Side-chain swaps in a nanobody against Haloplanus thioredoxin

The starting design was a 122-residue nanobody that sat against an acidic helix and a neighbouring strand of thioredoxin from Haloplanus. All structures and binding effects described here came from calculation rather than experiment.

Target sequence: MTVRLLDFYADWCGPCDAQEPILEELVADYGNVEFEKIDVEQDQDTANAYQVQSLPTVVVENDDGVVEQFVGVTQRPAIEDALERAGV

Starting nanobody, numbered sequentially along the chain: EVQLQASGGGLVQAGGSLRLSCAASGSIHRIISMAWYRQSPGKERELVAKSRGGITNYADSVKGRFTISNDAAKNTVDLQMNSLKPEDTAVYYCNALVVLLDGGIWFAASVWGQGTQVTVSS

Here is the predicted structure of the unmutated complex.
């Protein structure tokens, strides 16, 4: 089971700056999760495929699909719960 | 590429002090933690002090004598070693856990500096 976390952001998104360090700490602690950083300005196709309309947005998914989609700055405990439900 | 440069080792008499410094350079997205380890001849490398997220941890054998401090703006970590004892004689290594970003993928890596010799004489 492959678990992925997708961080949708843009350079103009001020709150995205608050989300980034939270995710970086998780990168350090979850080596079995693929963490992707997606600039919605550079990859609109992916942002549209996940129906991302607000930033920051964090998606946790596995081989079965999206487990959770978080809109707004999301703290570590909520993200960890989603990662565990995804099969971490 | 990320590199760590350690400095400040040397010879000191028992009861003396030394300050070690470690500077990180290169393409670093974020430093998660910085630490000092040491290795004496015939022994395994051991953690001496670690700083992560404003929280510090120390080996029991150095508590009250050694202080780790970091400067995030300069990507440096220092180890102030006071009341040195002969058993503190070792090669000291700095270590950093860093986050790197390549092609949209985040990953973590552990990076080690060159050792610096600390010798404490009786």
């Amino acid at each position: 089971m492959t678990v992925r976390l997708l961080d949708f952001y843009a350079d103009w998104c001020g709150p995205c700056d608050a989300q980034e360090p939270i995710l970086e700490e998780l990168v350090a602690d979850y080596g079995n999760v693929e963490f992707e950083k997606i600039d919605v300005e550079q990859d609109q196709d992916t942002a549209n495929a996940y129906q991302v309309q607000s930033l920051p947005t964090v998606v946790v998914e596995n081989d079965d699909g999206v487990v959770e989609q978080f809109v707004g700055v999301t703290q570590r405990p909520a993200i960890e719960d989603a990662l565990e439900r995804a099969g971490v | 590429e990320v590199q760590l440069q350690a400095s400040g080792g040397g010879l000191v008499q028992a009861g003396g002090s030394l300050r070690l410094s470690c500077a990180a350079s290169g393409s670093i997205h974020r430093i998660i933690s910085m630490a000092w380890y040491r290795q004496s001849p015939g022994k395994e490398r051991e953690l001496v002090a670690k700083s992560r997220g404003g929280i510090t941890n120390y080996a029991d054998s150095v508590k009250g004598r050694f202080t780790i401090s970091n400067d995030a703006a300069k990507n440096t970590v220092d180890l102030q070693m006071n009341s040195l004892k002969p058993e503190d004689t070792a090669v000291y290594y700095c270590n950093a856990l860093v986050v790197l970003l390549d092609g949209g993928i985040w990953f973590a890596a552990s990076v080690w500096g060159q050792g610096t010799q600390v010798t404490v004489s009786s």

From CDR1, the binder's His29 hydrogen-bonded to the target's Glu20 and Glu24, Arg30 formed a salt bridge with Glu24, and Ile32 rested on Glu24, Glu25 and Ala28. Arg52 in CDR2 paired with the target's Glu25 and Asp29. In CDR3, Val99 lay against the target's Glu24 and Val27, while Gly104 and Trp106 made backbone hydrogen bonds to its strand at Lys37 and Phe35. Each variant was built on the best design so far, called the baseline, and every swap was in the binder.

The Ile32 to Val variant was predicted to perform worse against the target than the baseline. Valine, shorter by one carbon, still reached the target's Ala28 but lost Glu24 and Glu25. The extra length of isoleucine probably let it cover the nonpolar stems of those glutamates.

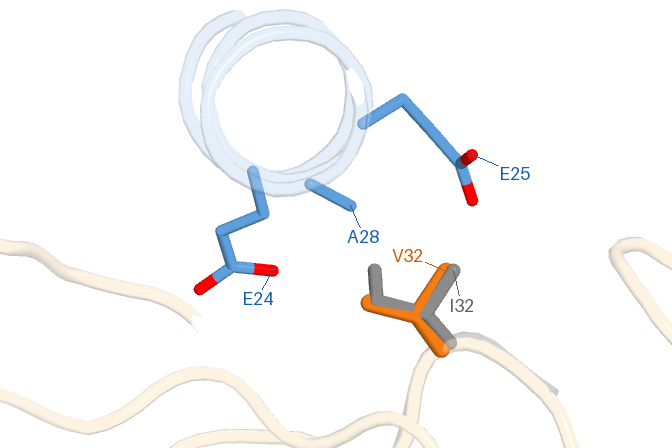
Ile32 to Val beside the target's Glu24, Glu25 and Ala28, with the old side chain in gray, the new one in orange and target residues in blue. Throughout, dashed lines are the polar contacts of just the one model drawn; a bond that most other predictions lack is treated as absent in the text.

With Arg52 to Lys and Phe107 to Tyr together, predicted affinity fell far below the baseline. Arg52 had bridged the target's Glu25 and Asp29, whereas Phe107 only grazed Val27, and the variant could not be placed reliably. Lysine keeps the charge but lacks arginine's broad hydrogen-bonding group, a possible cause, although this pairing did not separate the swaps.

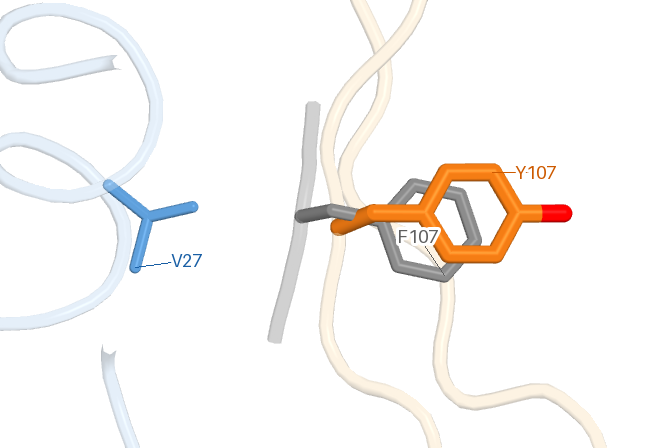
Phe107 to Tyr near the target's Val27, overlaid on the earlier design's pose.

The Arg52 to Pro variant was modelled as a much worse binder than the baseline, and its position on the target was uncertain. Proline could form no salt bridge with the target's Glu25 or Asp29, and it also restricts the backbone. Either change could have undermined the hold of CDR2 on the helix.

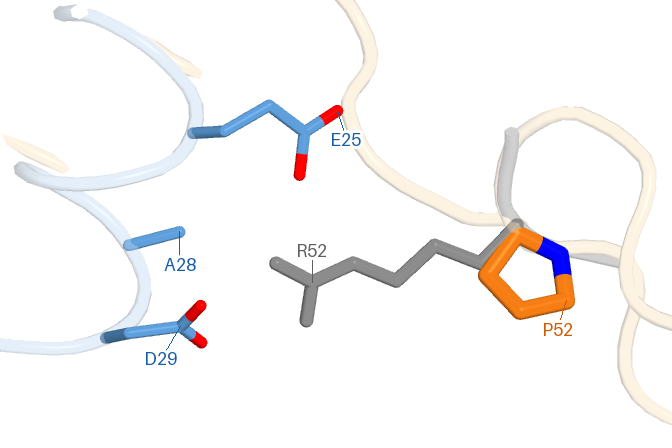
Arg52 to Pro with the target's Glu25, Ala28 and Asp29, overlaid on the earlier design's pose.

Swapping Ala108 to Arg gave far poorer predicted performance than the baseline. This CDR3 alanine had lightly touched the target's Val27 and Ala28, and no dependable arrangement emerged with arginine. Although the helix is acidic overall, this spot is nonpolar and probably had little room for a long, charged side chain.

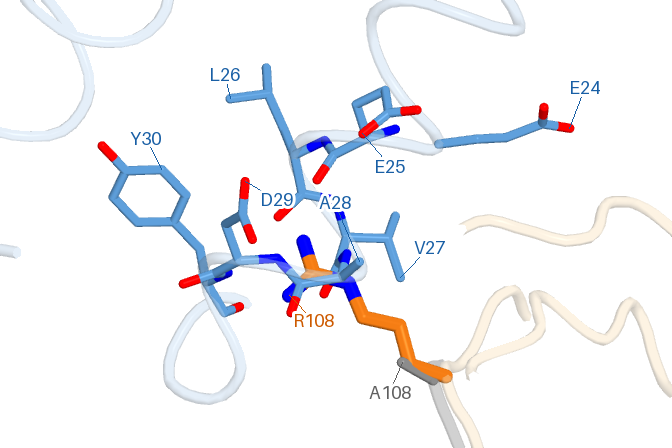
Ala108 to Arg beside the target's helix around Val27 and Ala28, overlaid on the earlier design's pose.

Arg30 to Ser, combined with Phe107 to Leu, sharply decreased computed affinity and left the binding orientation unresolved. Serine is too short and too neutral to reproduce the packing and salt bridge between Arg30 and the target's Glu24. That loss was a plausible cause, but replacing the ring near the target's Val27 may also have mattered.

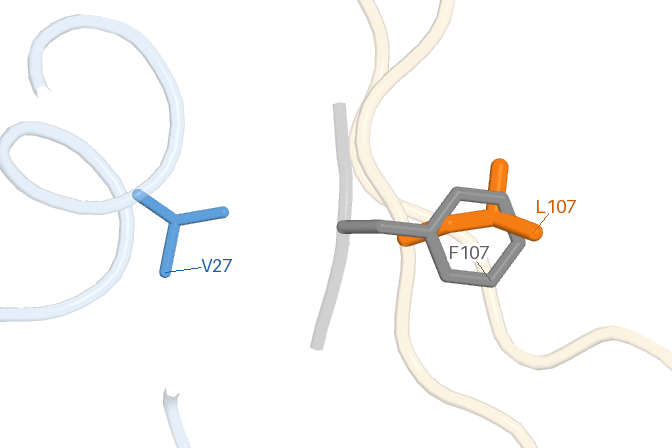
Phe107 to Leu near the target's Val27, overlaid on the earlier design's pose.

The variant carrying Ile105 to Phe and Trp106 to Tyr was expected to be a far weaker binder than the baseline. Ile105 had lain on the target's Glu34 and Glu36, while Trp106 stretched between helix and strand, touching Glu20, Leu23, Val27, Phe35 and Lys37. With no trustworthy model of the new complex, the loss could not be assigned to either swap.

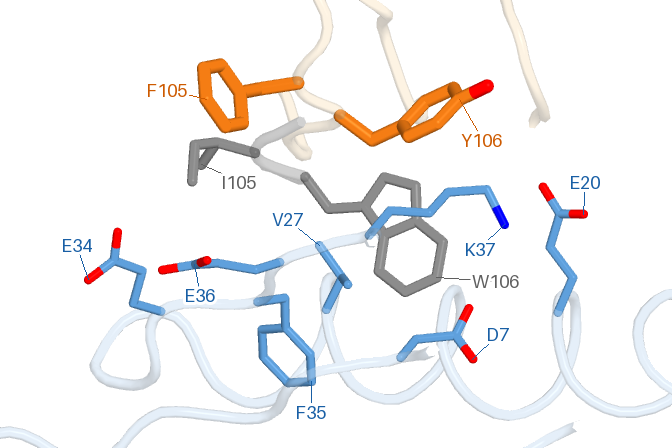
Ile105 to Phe and Trp106 to Tyr with the target's Glu20, Val27 and Glu34 to Lys37, overlaid on the earlier design's pose.

The Ile32 to Ser variant was predicted to perform far worse than the baseline and found no clear seat on the target. Small, polar serine offered little of the nonpolar surface that had covered the target's Glu24, Glu25 and Ala28. The drop exceeded that with valine, suggesting that the cost grew as this surface shrank.

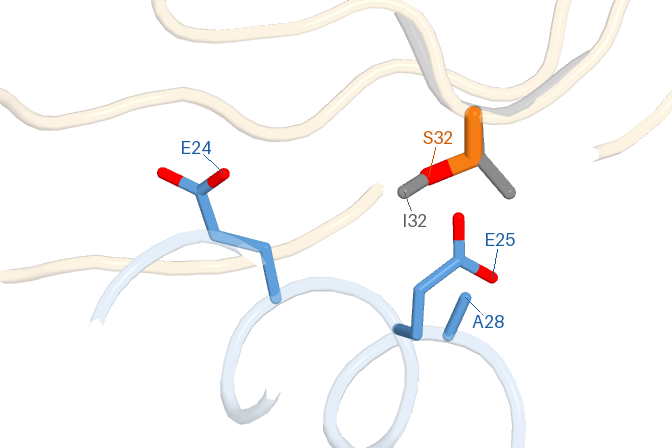
Ile32 to Ser with the target's Glu24, Glu25 and Ala28, overlaid on the earlier design's pose.

With Gly104 to Arg, predicted affinity increased relative to the baseline. The backbone hydrogen bond to the target's Lys37 survived, and the new side chain reached Asp43 in a target loop to form a salt bridge. The gain probably came from adding a charge pair without disturbing the backbone pairing. This variant became the baseline.

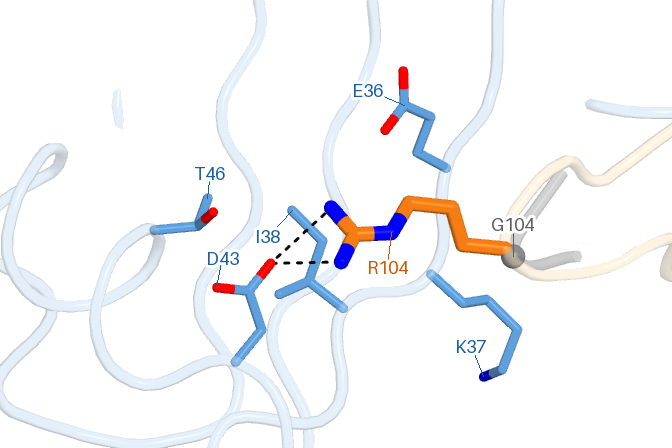
Gly104 to Arg with the target's Glu36, Lys37, Ile38 and Asp43.

The variant combining Phe107 to Tyr with Ser110 to Asp was modelled as a better binder than the baseline, and both swaps were kept. Tyrosine brushed the target's Val27 just as phenylalanine had, and position 110 made no lasting target contact before or after, so the contacts did not explain the gain. That tyrosine was acceptable here cast more suspicion on lysine in the earlier pairing, though the background had changed.

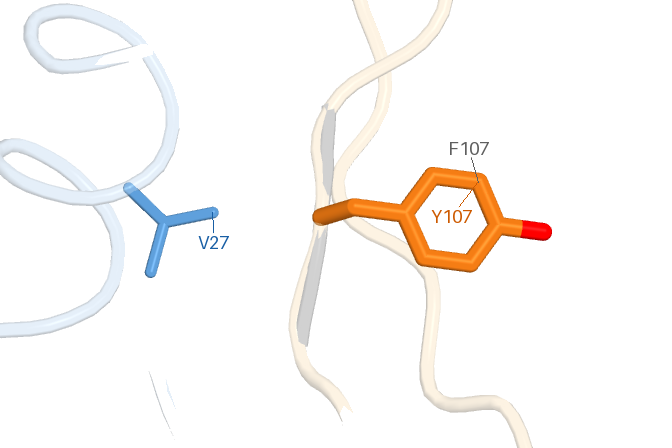
Phe107 to Tyr beside the target's Val27.

The Ala108 to Ile variant performed far worse than the baseline in the prediction. Alanine now sat snugly against the target's Val27 and Ala28, but with isoleucine the complex could not be modelled with confidence. Since a charged and a hydrophobic replacement had both fared badly, size was the likely constraint.

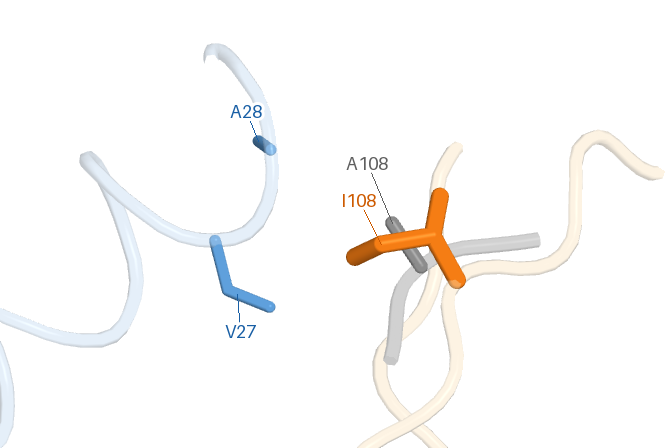
Ala108 to Ile beside the target's Val27 and Ala28.

Swapping Ile32 to Arg lowered computed affinity far below the baseline. Arginine kept contact with the target's Ala28 and gained packing and a salt bridge at Glu25, but gave up Glu24. A new charge pair was therefore no guarantee of improvement. As with valine and serine, the result suggested that this position depended on the nonpolar shape of isoleucine.

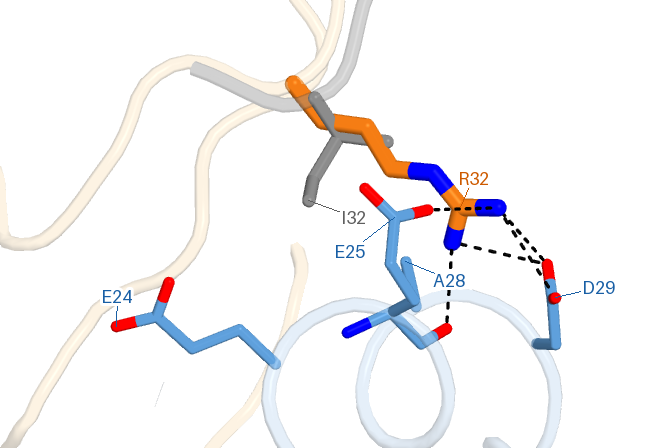
Ile32 to Arg with the target's Glu24, Glu25, Ala28 and Asp29.

The Ile105 to Lys variant was predicted to be about as good a binder as the baseline, and the swap was not kept. Lysine gave up the packing against the target's Glu34 and Glu36, formed no salt bridge with either, and only skimmed Phe35. The isoleucine's side-chain contacts apparently contributed little.

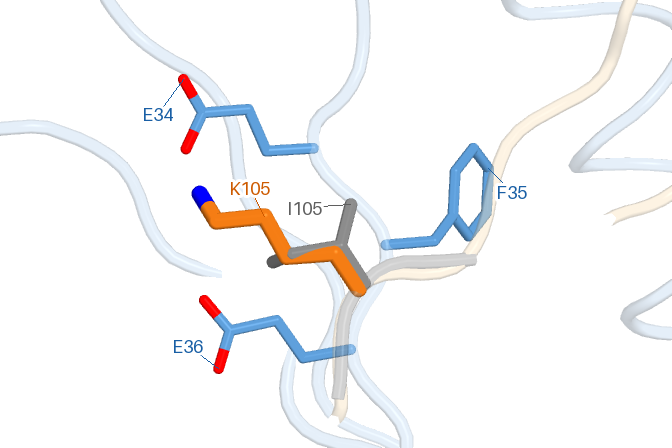
Ile105 to Lys with the target's Glu34, Phe35 and Glu36.

The Trp106 to Leu variant was predicted to outperform the baseline. Leucine retained the backbone hydrogen bond to the target's Phe35 and the packing on Val27 and Lys37, while losing side-chain contact with Glu20, Leu23, Glu24 and Phe35. Elsewhere, the binder's Arg30 gained contact with the target's Pro21, Ile32 with Glu25, and Arg104 with Glu36. The smaller side chain may have let the surrounding loops settle closer. This swap was carried forward.

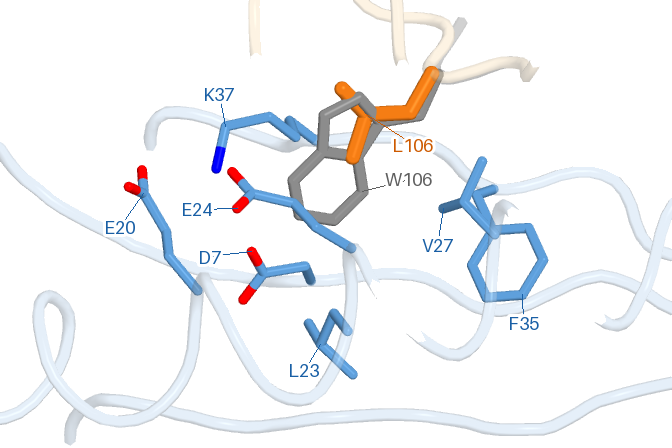
Trp106 to Leu among the target's Glu20, Leu23, Glu24, Val27, Phe35 and Lys37.

With Arg104 to Tyr and Ile105 to Phe, predicted affinity decreased relative to the baseline. Tyrosine kept the backbone bond to the target's Lys37 but lost arginine's salt bridges to Glu36 and Asp43. Phenylalanine lay on Glu36 as isoleucine had, and the binder's Arg30 slipped off the target's Pro21. The missing charge was the likelier cause, although neither swap was isolated.

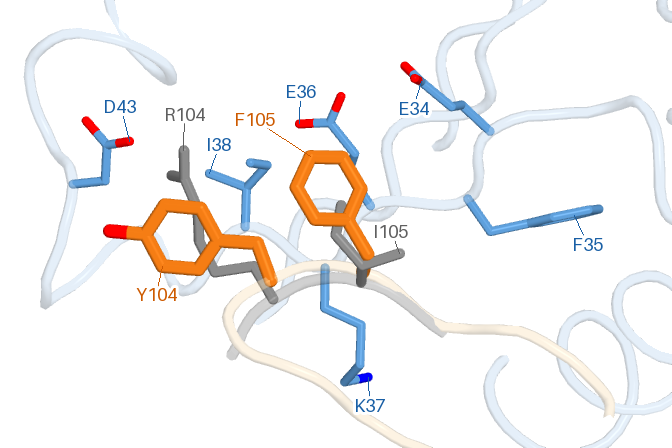
Arg104 to Tyr and Ile105 to Phe with the target's Glu34 to Ile38 and Asp43.

The Ile105 to Pro variant was modelled as a far worse binder than the baseline. Proline left the target's Glu36 and made only slight contact with Phe35. The binder's Arg104 also lost its salt bridge to Glu36, though His29 gained a hydrogen bond to the target's Glu20. Because lysine had shed similar packing harmlessly, the likely problem was proline's rigid backbone, wedged between the residues that paired with the target strand.

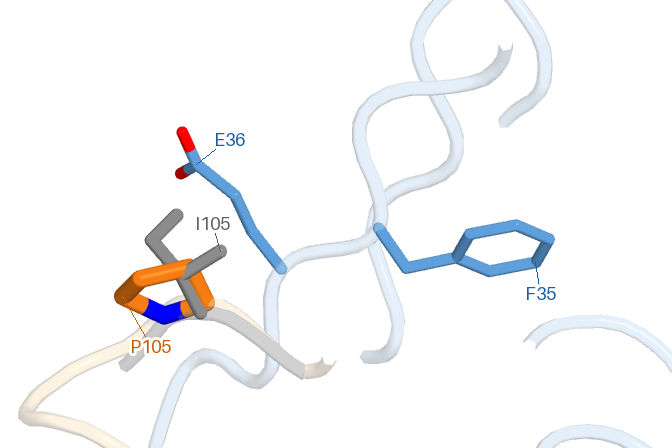
Ile105 to Pro with the target's Phe35 and Glu36.

The Arg30 to Tyr variant was expected to perform much worse than the baseline. Arginine had formed salt bridges with the target's Glu24 and Glu25 and a hydrogen bond to the backbone of Pro21. Tyrosine lay against these same residues but offered only a neutral hydrogen bond to Glu25. Nearby packing shifted, with both gains and losses. The result suggested that contact area could not replace positive charge on this part of the helix.

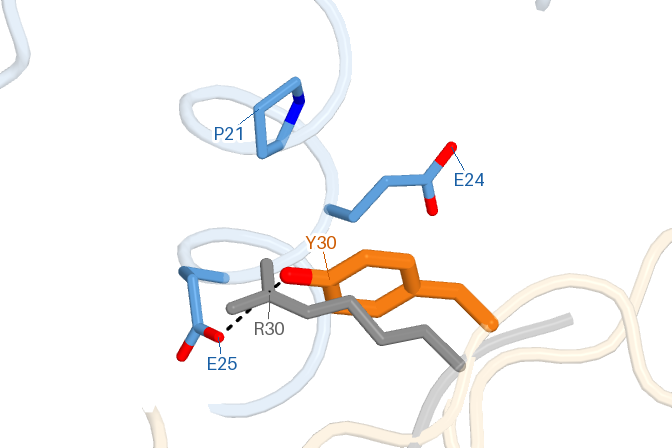
Arg30 to Tyr with the target's Pro21, Glu24 and Glu25.

With Arg104 to Trp, computed affinity fell below the baseline. Tryptophan preserved the packing against the target's Glu36 and the backbone bond to Lys37, but not the salt bridges to Glu36 and Asp43. This single swap supported the inference that arginine was useful here for its charge more than its bulk.

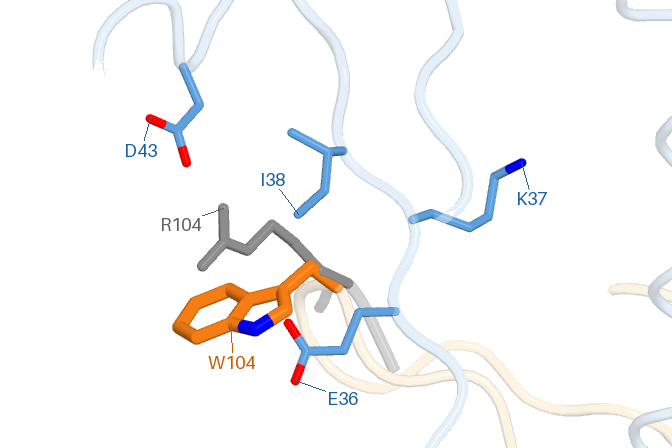
Arg104 to Trp with the target's Glu36, Lys37, Ile38 and Asp43.

The best design overall carried Gly104 to Arg, Trp106 to Leu, Phe107 to Tyr and Ser110 to Asp, all in CDR3. It was predicted to bind far better than the starting nanobody, with a confidently modelled interface.

Final nanobody: EVQLQASGGGLVQAGGSLRLSCAASGSIHRIISMAWYRQSPGKERELVAKSRGGITNYADSVKGRFTISNDAAKNTVDLQMNSLKPEDTAVYYCNALVVLLDGRILYAADVWGQGTQVTVSS

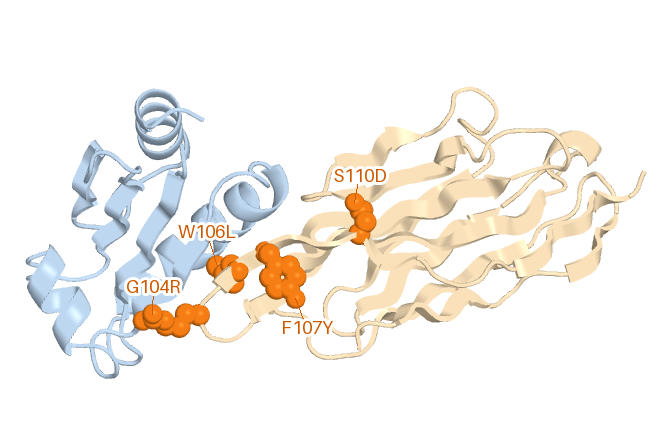
The whole final complex, with the target in pale blue, the binder in pale orange and the side chains that differ from the start as orange spheres.

For this target, the predictions favored arginines facing the acidic patches: binder position 30 against the target's Glu24 and Glu25, position 52 against Glu25 and Asp29, and position 104 against Glu36 and Asp43. Around the target's Val27 and Ala28, they favored nonpolar side chains of well-matched size, with isoleucine at binder position 32, a small alanine at 108 and leucine rather than tryptophan at 106. The final design also kept backbone pairing from positions 104 and 106 to the target's Lys37 and Phe35, while position 105 between them accepted either isoleucine or lysine. Tyrosine at 107 and aspartate at 110 were favored as a pair, for no evident reason. The predictions argued against neutral replacements for the arginines, proline at 52 or 105, added bulk at 108, and a smaller or charged side chain at 32.